# Substitutions in a minibinder against a DUF1795 protein

The starting design was a 68-residue minibinder that lay with its second and third helices against a DUF1795 domain-containing protein from Prevotellaceae.

Target sequence, possibly one domain of the protein: MNPLSLSSINSNSPYEVKQRGDETFSFITDSSAEIFVSFEEDDILQSGLSYQFGISNPKGSKSPRDLKVRDTILSIVQEFFEKNQAGLLYICETGDGMQKMRNRLFKYWFSLYGKSDDYYFQPMTIYDEDENENFAALIIRYDNPKFSDIVKEFTTTINLLNSKPTAGE

Starting design: MTRHEREVLALLEHLKDVYRRIKREAPEMPHLGKLGLVIQEMRRYSAAHGIKLSIDEAFWVLRETARA

The two are predicted to dock like this:
Amino acid sequence: MNPLSLSSINSNSPYEVKQRGDETFSFITDSSAEIFVSFEEDDILQSGLSYQFGISNPKGSKSPRDLKVRDTILSIVQEFFEKNQAGLLYICETGDGMQKMRNRLFKYWFSLYGKSDDYYFQPMTIYDEDENENFAALIIRYDNPKFSDIVKEFTTTINLLNSKPTAGE
Amino acid sequence: MTRHEREVLALLEHLKDVYRRIKREAPEMPHLGKLGLVIQEMRRYSAAHGIKLSIDEAFWVLRETARA
Repeated sequence: MNPLSLSSINSNSPYEVKQRGDETFSFITDSSAEIFVSFEEDDILQSGLSYQFGISNPKGSKSPRDLKVRDTILSIVQEFFEKNQAGLLYICETGDGMQKMRNRLFKYWFSLYGKSDDYYFQPMTIYDEDENENFAALIIRYDNPKFSDIVKEFTTTINLLNSKPTAGE
Repeated sequence: MTRHEREVLALLEHLKDVYRRIKREAPEMPHLGKLGLVIQEMRRYSAAHGIKLSIDEAFWVLRETARA
């Protein structure tokens, strides 16, 4: 991943963003929650460069509608796309029962990119073994030279994950 | 380390072996074809061993397998 500029991130971010590693950032909210943001090379999609976007809150504080959190995350993601010609994947975090709320929030935040002339936003649904809905999304710039290949590979991969075994075969 | 975490790690090591074999024996297979076989084996192994993968665990396993 090409380095991100903290000064660029923080110029428009309501929370101060700090770098914790080469691909890891954090900020502390008004409620004293520390939120970590990570980018990790995907390697599942191989037609072009893509990264998996991660957000974690190890203390588990309940502040899902904090608009300063939204604007801080969007500032980090905007800088990611300024420095990196890559697709950005969001895979829902599960296991805590909050995934539906978290996924609605992130769909809303990232759907703002879908209203842009510069970005394609492709949300997709993945069904688990209990047929619960789980969410994945691709965000990619239209001017990415691998745009069509990355979009096709993402949608095909999700469709493979959703395919049902053929009965009796 | 929990029992579930051990089982997911065992699945990962199995899938790395499967993916390495696919690359060796069918190097001309398109990537999406290789990925489809890995996903099919992930599901078979999980069902056979009673492993209930979350979606984020499945993506993590696939990403780590792709690096093999």

The binder's second helix ran along the target helix spanning Glu153 to Leu161. Its third helix covered the target's Ile91 and Ile126 and reached the acidic stretch from Glu40 to Asp43, and both helices touched the target's Ile44. All structures and changes in binding described here were computed, not measured.

## Phenylalanine in place of Tyr19, isoleucine in place of Arg43

The binder's Tyr19 only grazed the target's Gln46, whereas Arg43 hydrogen-bonded to the backbone of the target's Leu160, Leu161 and Ser163. Replacing both was predicted to diminish binding. Phe19 made no steady contact, and Ile43 only packed against the target's Pro165. The lost hydrogen bonds were a plausible cause, although neither substitution was tested alone.

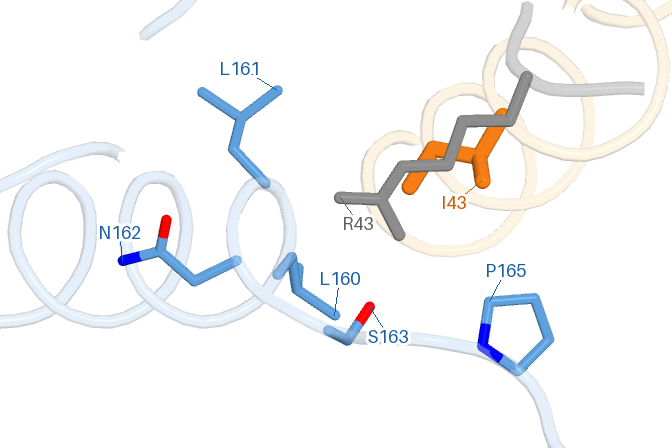
Isoleucine (orange) in place of Arg43 (gray), with the target's Leu160 to Ser163 and Pro165 in blue. The close-ups each come from a single predicted structure, whose polar contacts are dashed; the text goes by what most predictions agree on, which may be fewer bonds.

## Asparagine in place of Leu32

Leu32, in the binder's second helix, rested on the target's Glu153 and Thr156. The mutant scored below the starting design. Asn32 touched only Thr156, suggesting that a small polar amide covered this helical surface less well than leucine.

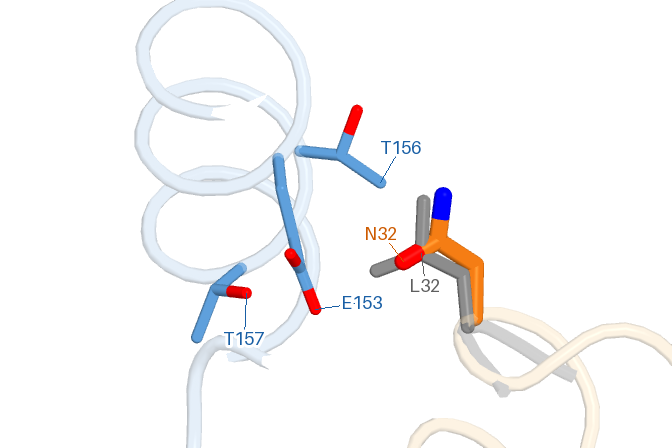
Asparagine in place of Leu32, beside the target's Glu153, Thr156 and Thr157.

## Tyrosine in place of Arg63

From the third helix, Arg63 formed a salt bridge with the target's Glu40, hydrogen-bonded to its Gln52 and lay against its Asp42 and Ile44. With tyrosine, the modelled interaction got much weaker, and no reliable binding arrangement emerged. A rigid ring may have fitted this polar site poorly.

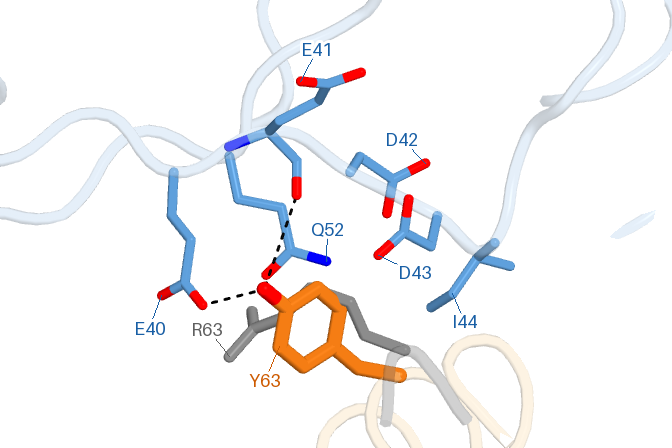
Tyrosine in place of Arg63, with the target's Glu40 to Ile44 and Gln52.

## Glutamine in place of Ile55

The binder's Ile55 sat against the target's Ile126, Asp128 and Asn134. Glutamine was computed to be highly unfavorable, leaving the binder's position uncertain. Despite its polar neighbors, the site probably needed a compact hydrophobic side chain against Ile126.

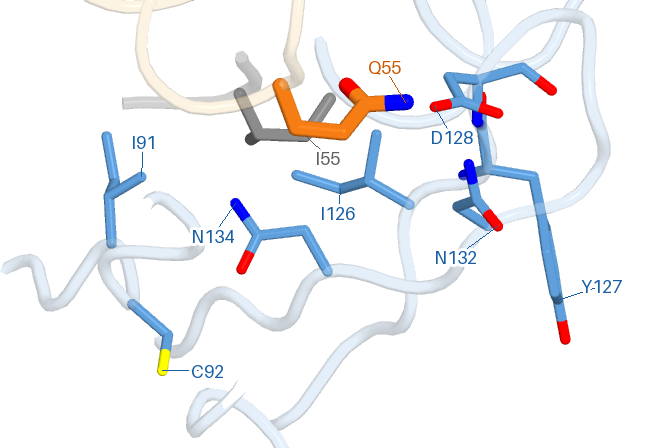
Glutamine in place of Ile55, near the target's Ile126, Asp128 and Asn134.

## Methionine in place of Leu32, phenylalanine in place of Ile39

Leu32 covered Glu153 and Thr156 on the target helix, and Ile39 met Leu160 and Leu161 farther along it. The double mutant was a far poorer predicted binder and could not be placed with confidence. Both new residues were hydrophobic, so shape was the likelier problem, at either position or both.

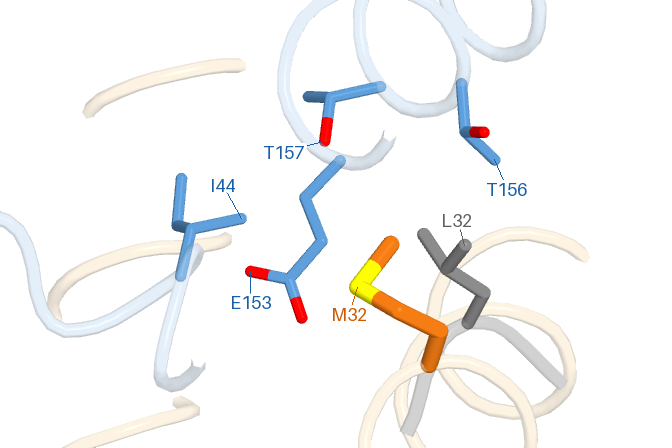
Methionine in place of Leu32, near the target's Ile44, Glu153, Thr156 and Thr157.

## Tryptophan in place of Ile39, tyrosine in place of Arg63

This mutant altered both Ile39, which touched the target's Leu160 and Leu161, and Arg63, the partner of the target's Glu40. It scored far below the starting design, with no dependable model of the complex. Tyr63 alone had done likewise, so little could be learned about tryptophan.

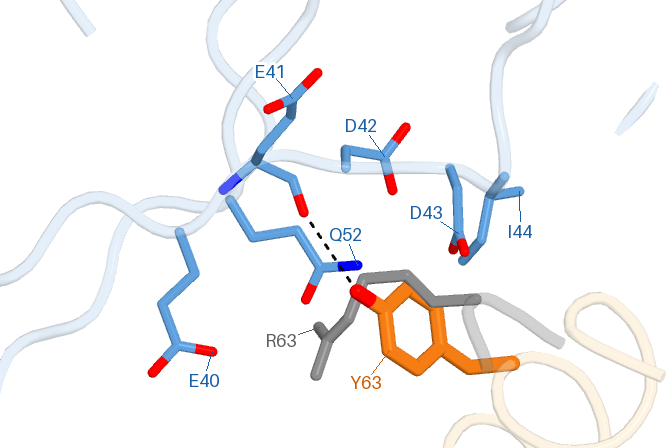
Tyrosine in place of Arg63, shown against the target's Glu40 to Ile44 and Gln52.

## Valine in place of Ile55, serine in place of Arg63

Two third-helix residues were shortened: Ile55, beside the target's Ile126, and Arg63, paired with the target's Glu40. The combination was computed to be unfavorable. Val55 kept all of isoleucine's partners, and Ser63 still reached the target's Ile44 and Gln52. However, the salt bridge disappeared, as did a hydrogen bond from the binder's Arg67 to the target's Glu41 backbone. These losses, or looser packing by valine, could have been responsible.

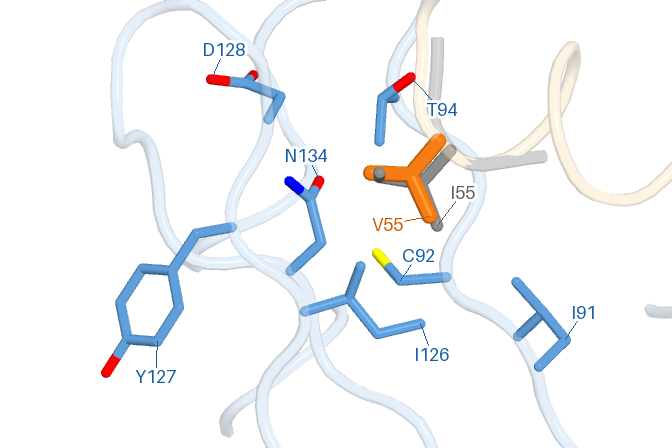
Valine in place of Ile55, with the target's Ile91, Ile126, Asp128 and Asn134.

## Tyrosine in place of both Leu32 and Phe59

Leu32 lay on the target's Glu153 and Thr156, while Phe59 occupied a hydrophobic patch formed by the target's Ile44, Ile91, Ile126 and Leu161. The modelled interaction got weaker. Tyr32 and Tyr59 added hydrogen bonds to the target's Glu153 and Asp42, respectively, but position 59 lost Ile126, and the binder's Ile39 lost Leu161. The new bonds may not have repaid the cost of burying hydroxyl groups and shifting the packing.

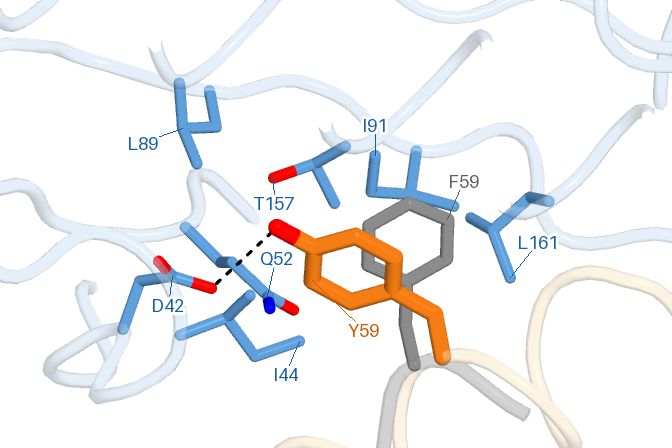
Tyrosine in place of Phe59, among the target's Asp42, Ile44, Gln52, Ile91 and Leu161.

## Tyrosine in place of Arg43

The binder's Arg43 reached the end of the target helix, hydrogen-bonding to Leu160, Leu161 and Ser163. Tyrosine was predicted to boost binding, and this mutant became the best design so far. Tyr43 kept the hydrogen bond to the target's Leu161 backbone and packed against its Leu161, Lys164 and Pro165. It apparently combined a broad packing surface with a hydrogen-bond donor, which isoleucine had lacked.

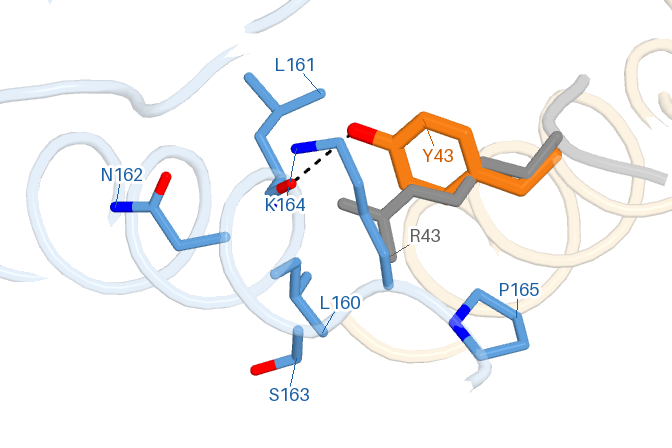
Tyrosine in place of Arg43, alongside the target's Leu160 to Pro165.

## Isoleucine in place of Gly36, histidine in place of Ile55

In the Tyr43 design, Gly36 just brushed the target's Leu160, and Ile55 contacted the target's Ile126, Asp128 and Asn134. Substituting both was predicted to diminish binding sharply, and the complex could not be modelled reliably. Isoleucine may have crowded the target helix, or histidine may have been too polar for its site.

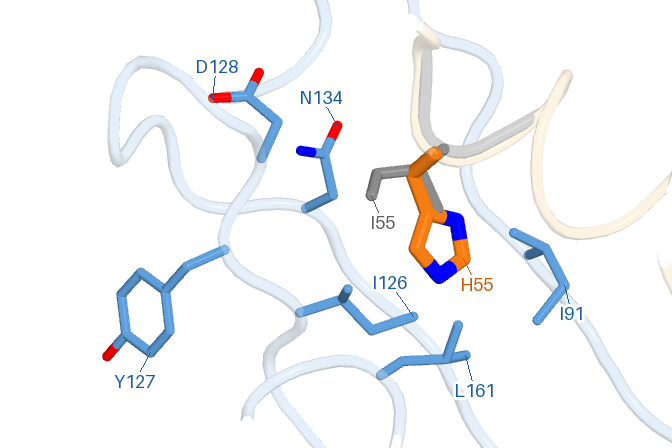
Histidine in place of Ile55, overlaid on the earlier design's pose near the target's Ile126, Asp128 and Asn134.

## Glutamate in place of Tyr43

Tyr43 hydrogen-bonded to the target's Leu161 backbone and leaned on its Lys164 and Pro165. The glutamate mutant scored far below the best design so far and had no well-defined placement. Unlike arginine and tyrosine, a carboxylate cannot donate a hydrogen bond, and the carbonyls at the end of the target helix probably repelled it.

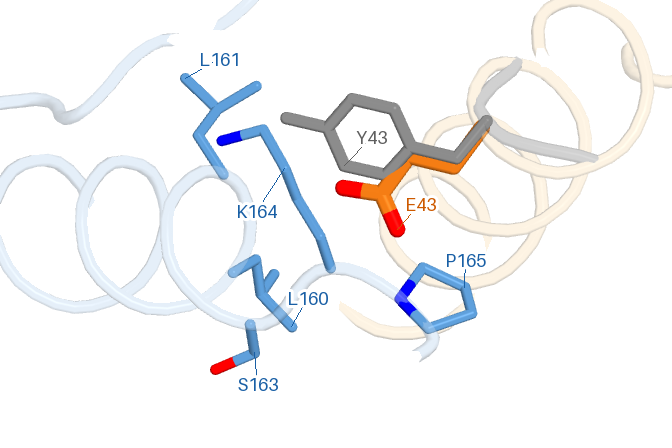
Glutamate in place of Tyr43, superimposed on the earlier design's pose beside the target's Leu161, Lys164 and Pro165.

## Histidine in place of Phe59

The binder's Phe59 contacted the target's Ile44, Ile91, Ile126 and Leu161. Histidine made a much poorer predicted binder. His59 hydrogen-bonded to the target's Gln52 but packed only against Ile91, and the binder's Ile39 and Arg67 also lost contacts. A polar ring seemed ill suited to this hydrophobic patch.

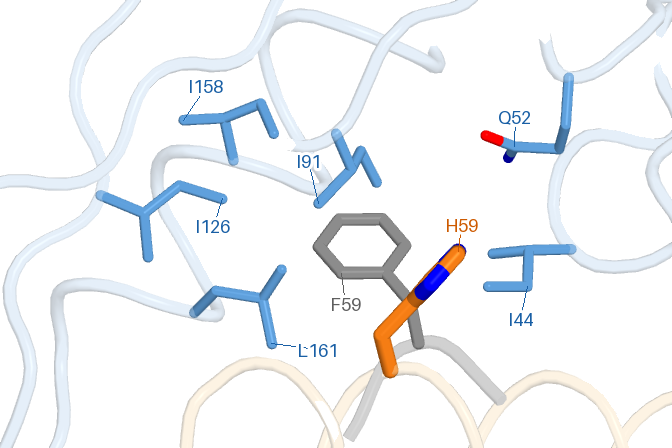
Histidine in place of Phe59, with the target's Ile44, Gln52, Ile91, Ile126 and Leu161.

## Phenylalanine in place of Ile55, serine in place of Leu62

Ile55 packed beside the target's Ile126, and Leu62, also in the third helix, covered the target's Ile44. This pair was computed to be strongly unfavorable and gave no trustworthy bound structure. Excess bulk at position 55 and lost hydrophobic cover at position 62 were both possible explanations.

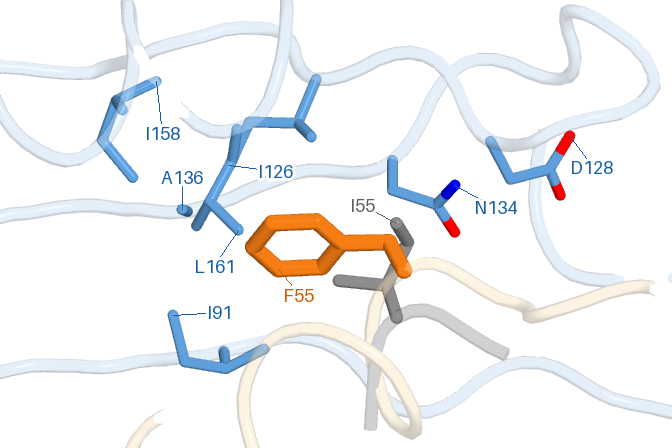
Phenylalanine in place of Ile55, near the target's Ile91, Ile126, Asp128 and Asn134.

## Asparagine in place of Arg63, methionine in place of Ala66

In the best design so far, Arg63 paired with the target's Glu40 and touched its Ile44 and Gln52, while Ala66 met its Asp43. The modelled interaction got stronger, and both substitutions were carried forward with Tyr43. Asn63 hydrogen-bonded to the target's Asp43 backbone and stayed against Ile44, and Met66 packed on Asp43. The Glu40 salt bridge was thus dispensable in this combination. The backbone bond or methionine's larger surface may have supplied the gain.

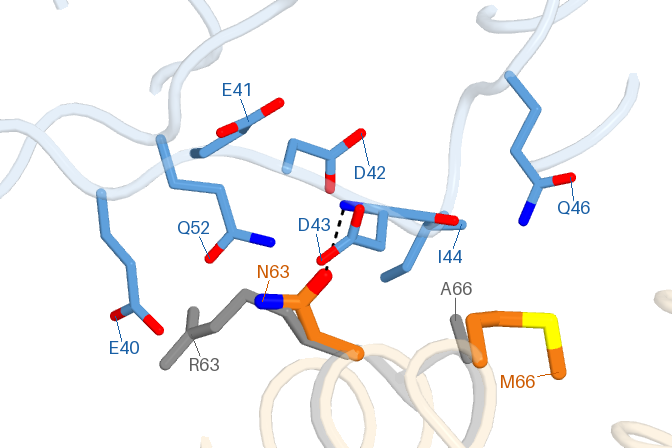
Asparagine in place of Arg63 and methionine in place of Ala66, beside the target's Glu40 to Ile44.

## Tyrosine in place of Leu62, alanine in place of Met66

Leu62 and Met66 covered the target's Ile44 and Asp43, respectively. The mutant scored far below the best design so far, and its position on the target was unresolved. Because earlier designs had accommodated Ala66, the bulky Tyr62 was the more likely cause, though it was not tested alone.

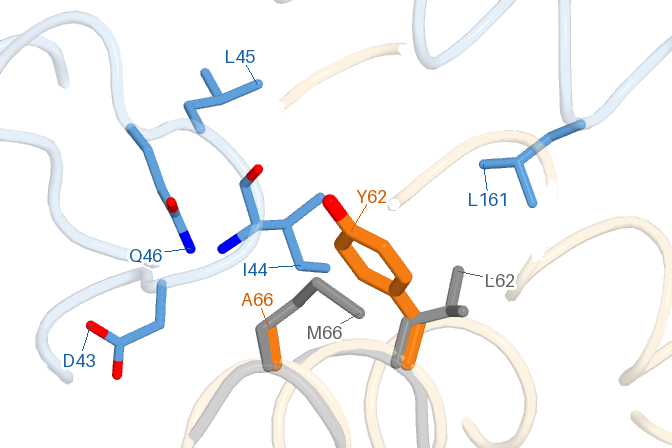
Tyrosine in place of Leu62 and alanine in place of Met66, laid onto the earlier design's pose near the target's Asp43 and Ile44.

## Glutamine in place of Leu32, aspartate in place of Met66

Leu32 rested on the target's Glu153 and Thr156, and Met66 on the target's Asp43. Together the substitutions were predicted to diminish binding greatly, with no convincing complex. Asp66 would have brought negative charge next to Asp43, and Gln32 may have shared the drawback of asparagine at that position.

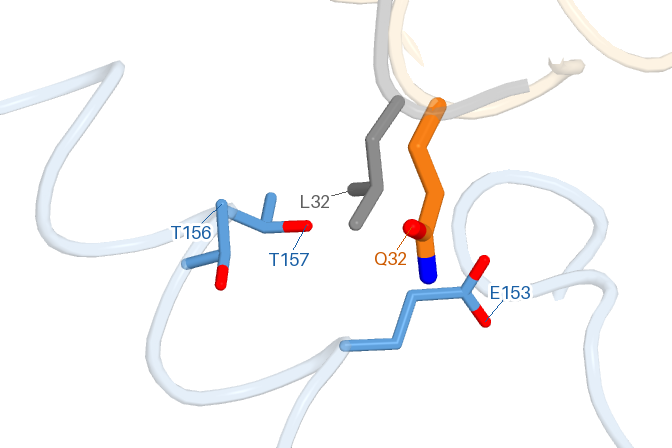
Glutamine in place of Leu32, overlaid on the earlier design's pose beside the target's Glu153, Thr156 and Thr157.

## Lysine in place of Asp56, leucine in place of Phe59

Asp56 hydrogen-bonded to the backbone of the target's Glu93 and Thr94, and Phe59 spanned the hydrophobic patch around the target's Ile91. This mutant was a better predicted binder and became the best design so far. Lys56 packed only against Glu93, and Leu59 only against Ile91, so the contacts did not explain the gain. Reversing the charge beside an acidic surface may have helped, although no salt bridge appeared. Leucine, unlike histidine or tyrosine, also kept position 59 nonpolar.

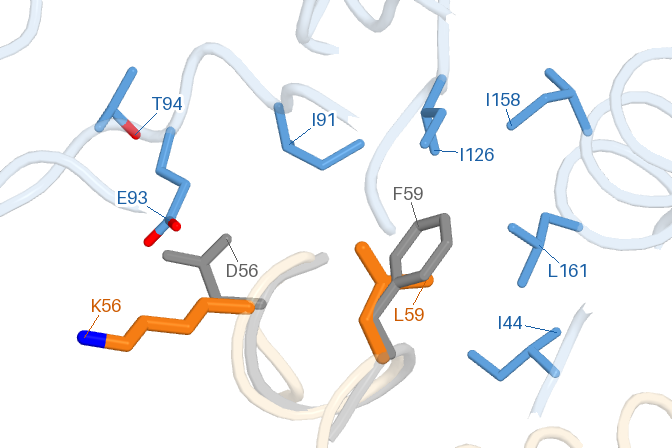
Lysine in place of Asp56 and leucine in place of Phe59, with the target's Ile91, Glu93, Thr94 and Ile126.

## Phenylalanine in place of Leu62, threonine in place of Asn63

Both binder residues touched the target's Ile44, and Asn63 by now hydrogen-bonded to the backbone of the target's Glu41 and Asp43. The pair was computed to be unfavorable. Phe62 additionally reached the target's Thr157 and Leu161, but Thr63 merely packed on Asp43, and the binder's His31 traded its hydrogen bonds to the target's Ile44 and Gln46 for one to Glu153. The extra packing apparently did not offset the disturbed hydrogen bonding.

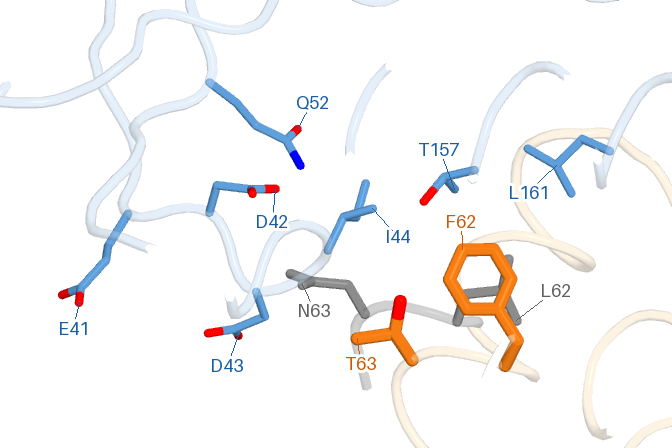
Phenylalanine in place of Leu62 and threonine in place of Asn63, with the target's Glu41 to Ile44, Thr157 and Leu161.

## The final design

The best design overall carried Tyr43, Lys56, Leu59, Asn63 and Met66. It scored far above the starting design, and its interface was predicted with confidence.

Final design: MTRHEREVLALLEHLKDVYRRIKREAPEMPHLGKLGLVIQEMYRYSAAHGIKLSIKEALWVLNETMRA

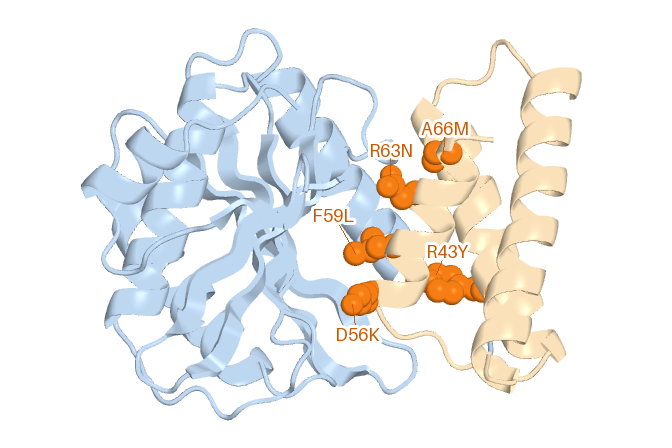
The final complex, with the target in pale blue, the binder in pale orange and the side chains that differ from the start as orange spheres.

## What the predictions favored

The predictions favored aliphatic binder residues at the center: Leu32, Leu35 and Ile39 along the target helix, Ile55 against the target's Ile126, Leu59 against its Ile91 and Leu62 against its Ile44. Around them, the preferred side chains hydrogen-bonded to the target's backbone, with Tyr43 at Leu161, Asn63 at Glu41 and Asp43, and the unchanged His31 at Ile44. The target's acidic rim was met by the binder's Lys52, Lys56 and Arg67, with Met66 covering Asp43. Only tyrosine at position 43 was shown to help on its own, since the other gains came in pairs.

The clearest things to avoid were polar side chains at binder positions 32, 55 and 59, glutamate at 43 and tyrosine at 63. Paired substitutions argued less firmly against aromatic bulk at 39, 55 and 62 and aspartate at 66. Throughout, a good fit appeared to matter more for predicted binding than additional contacts.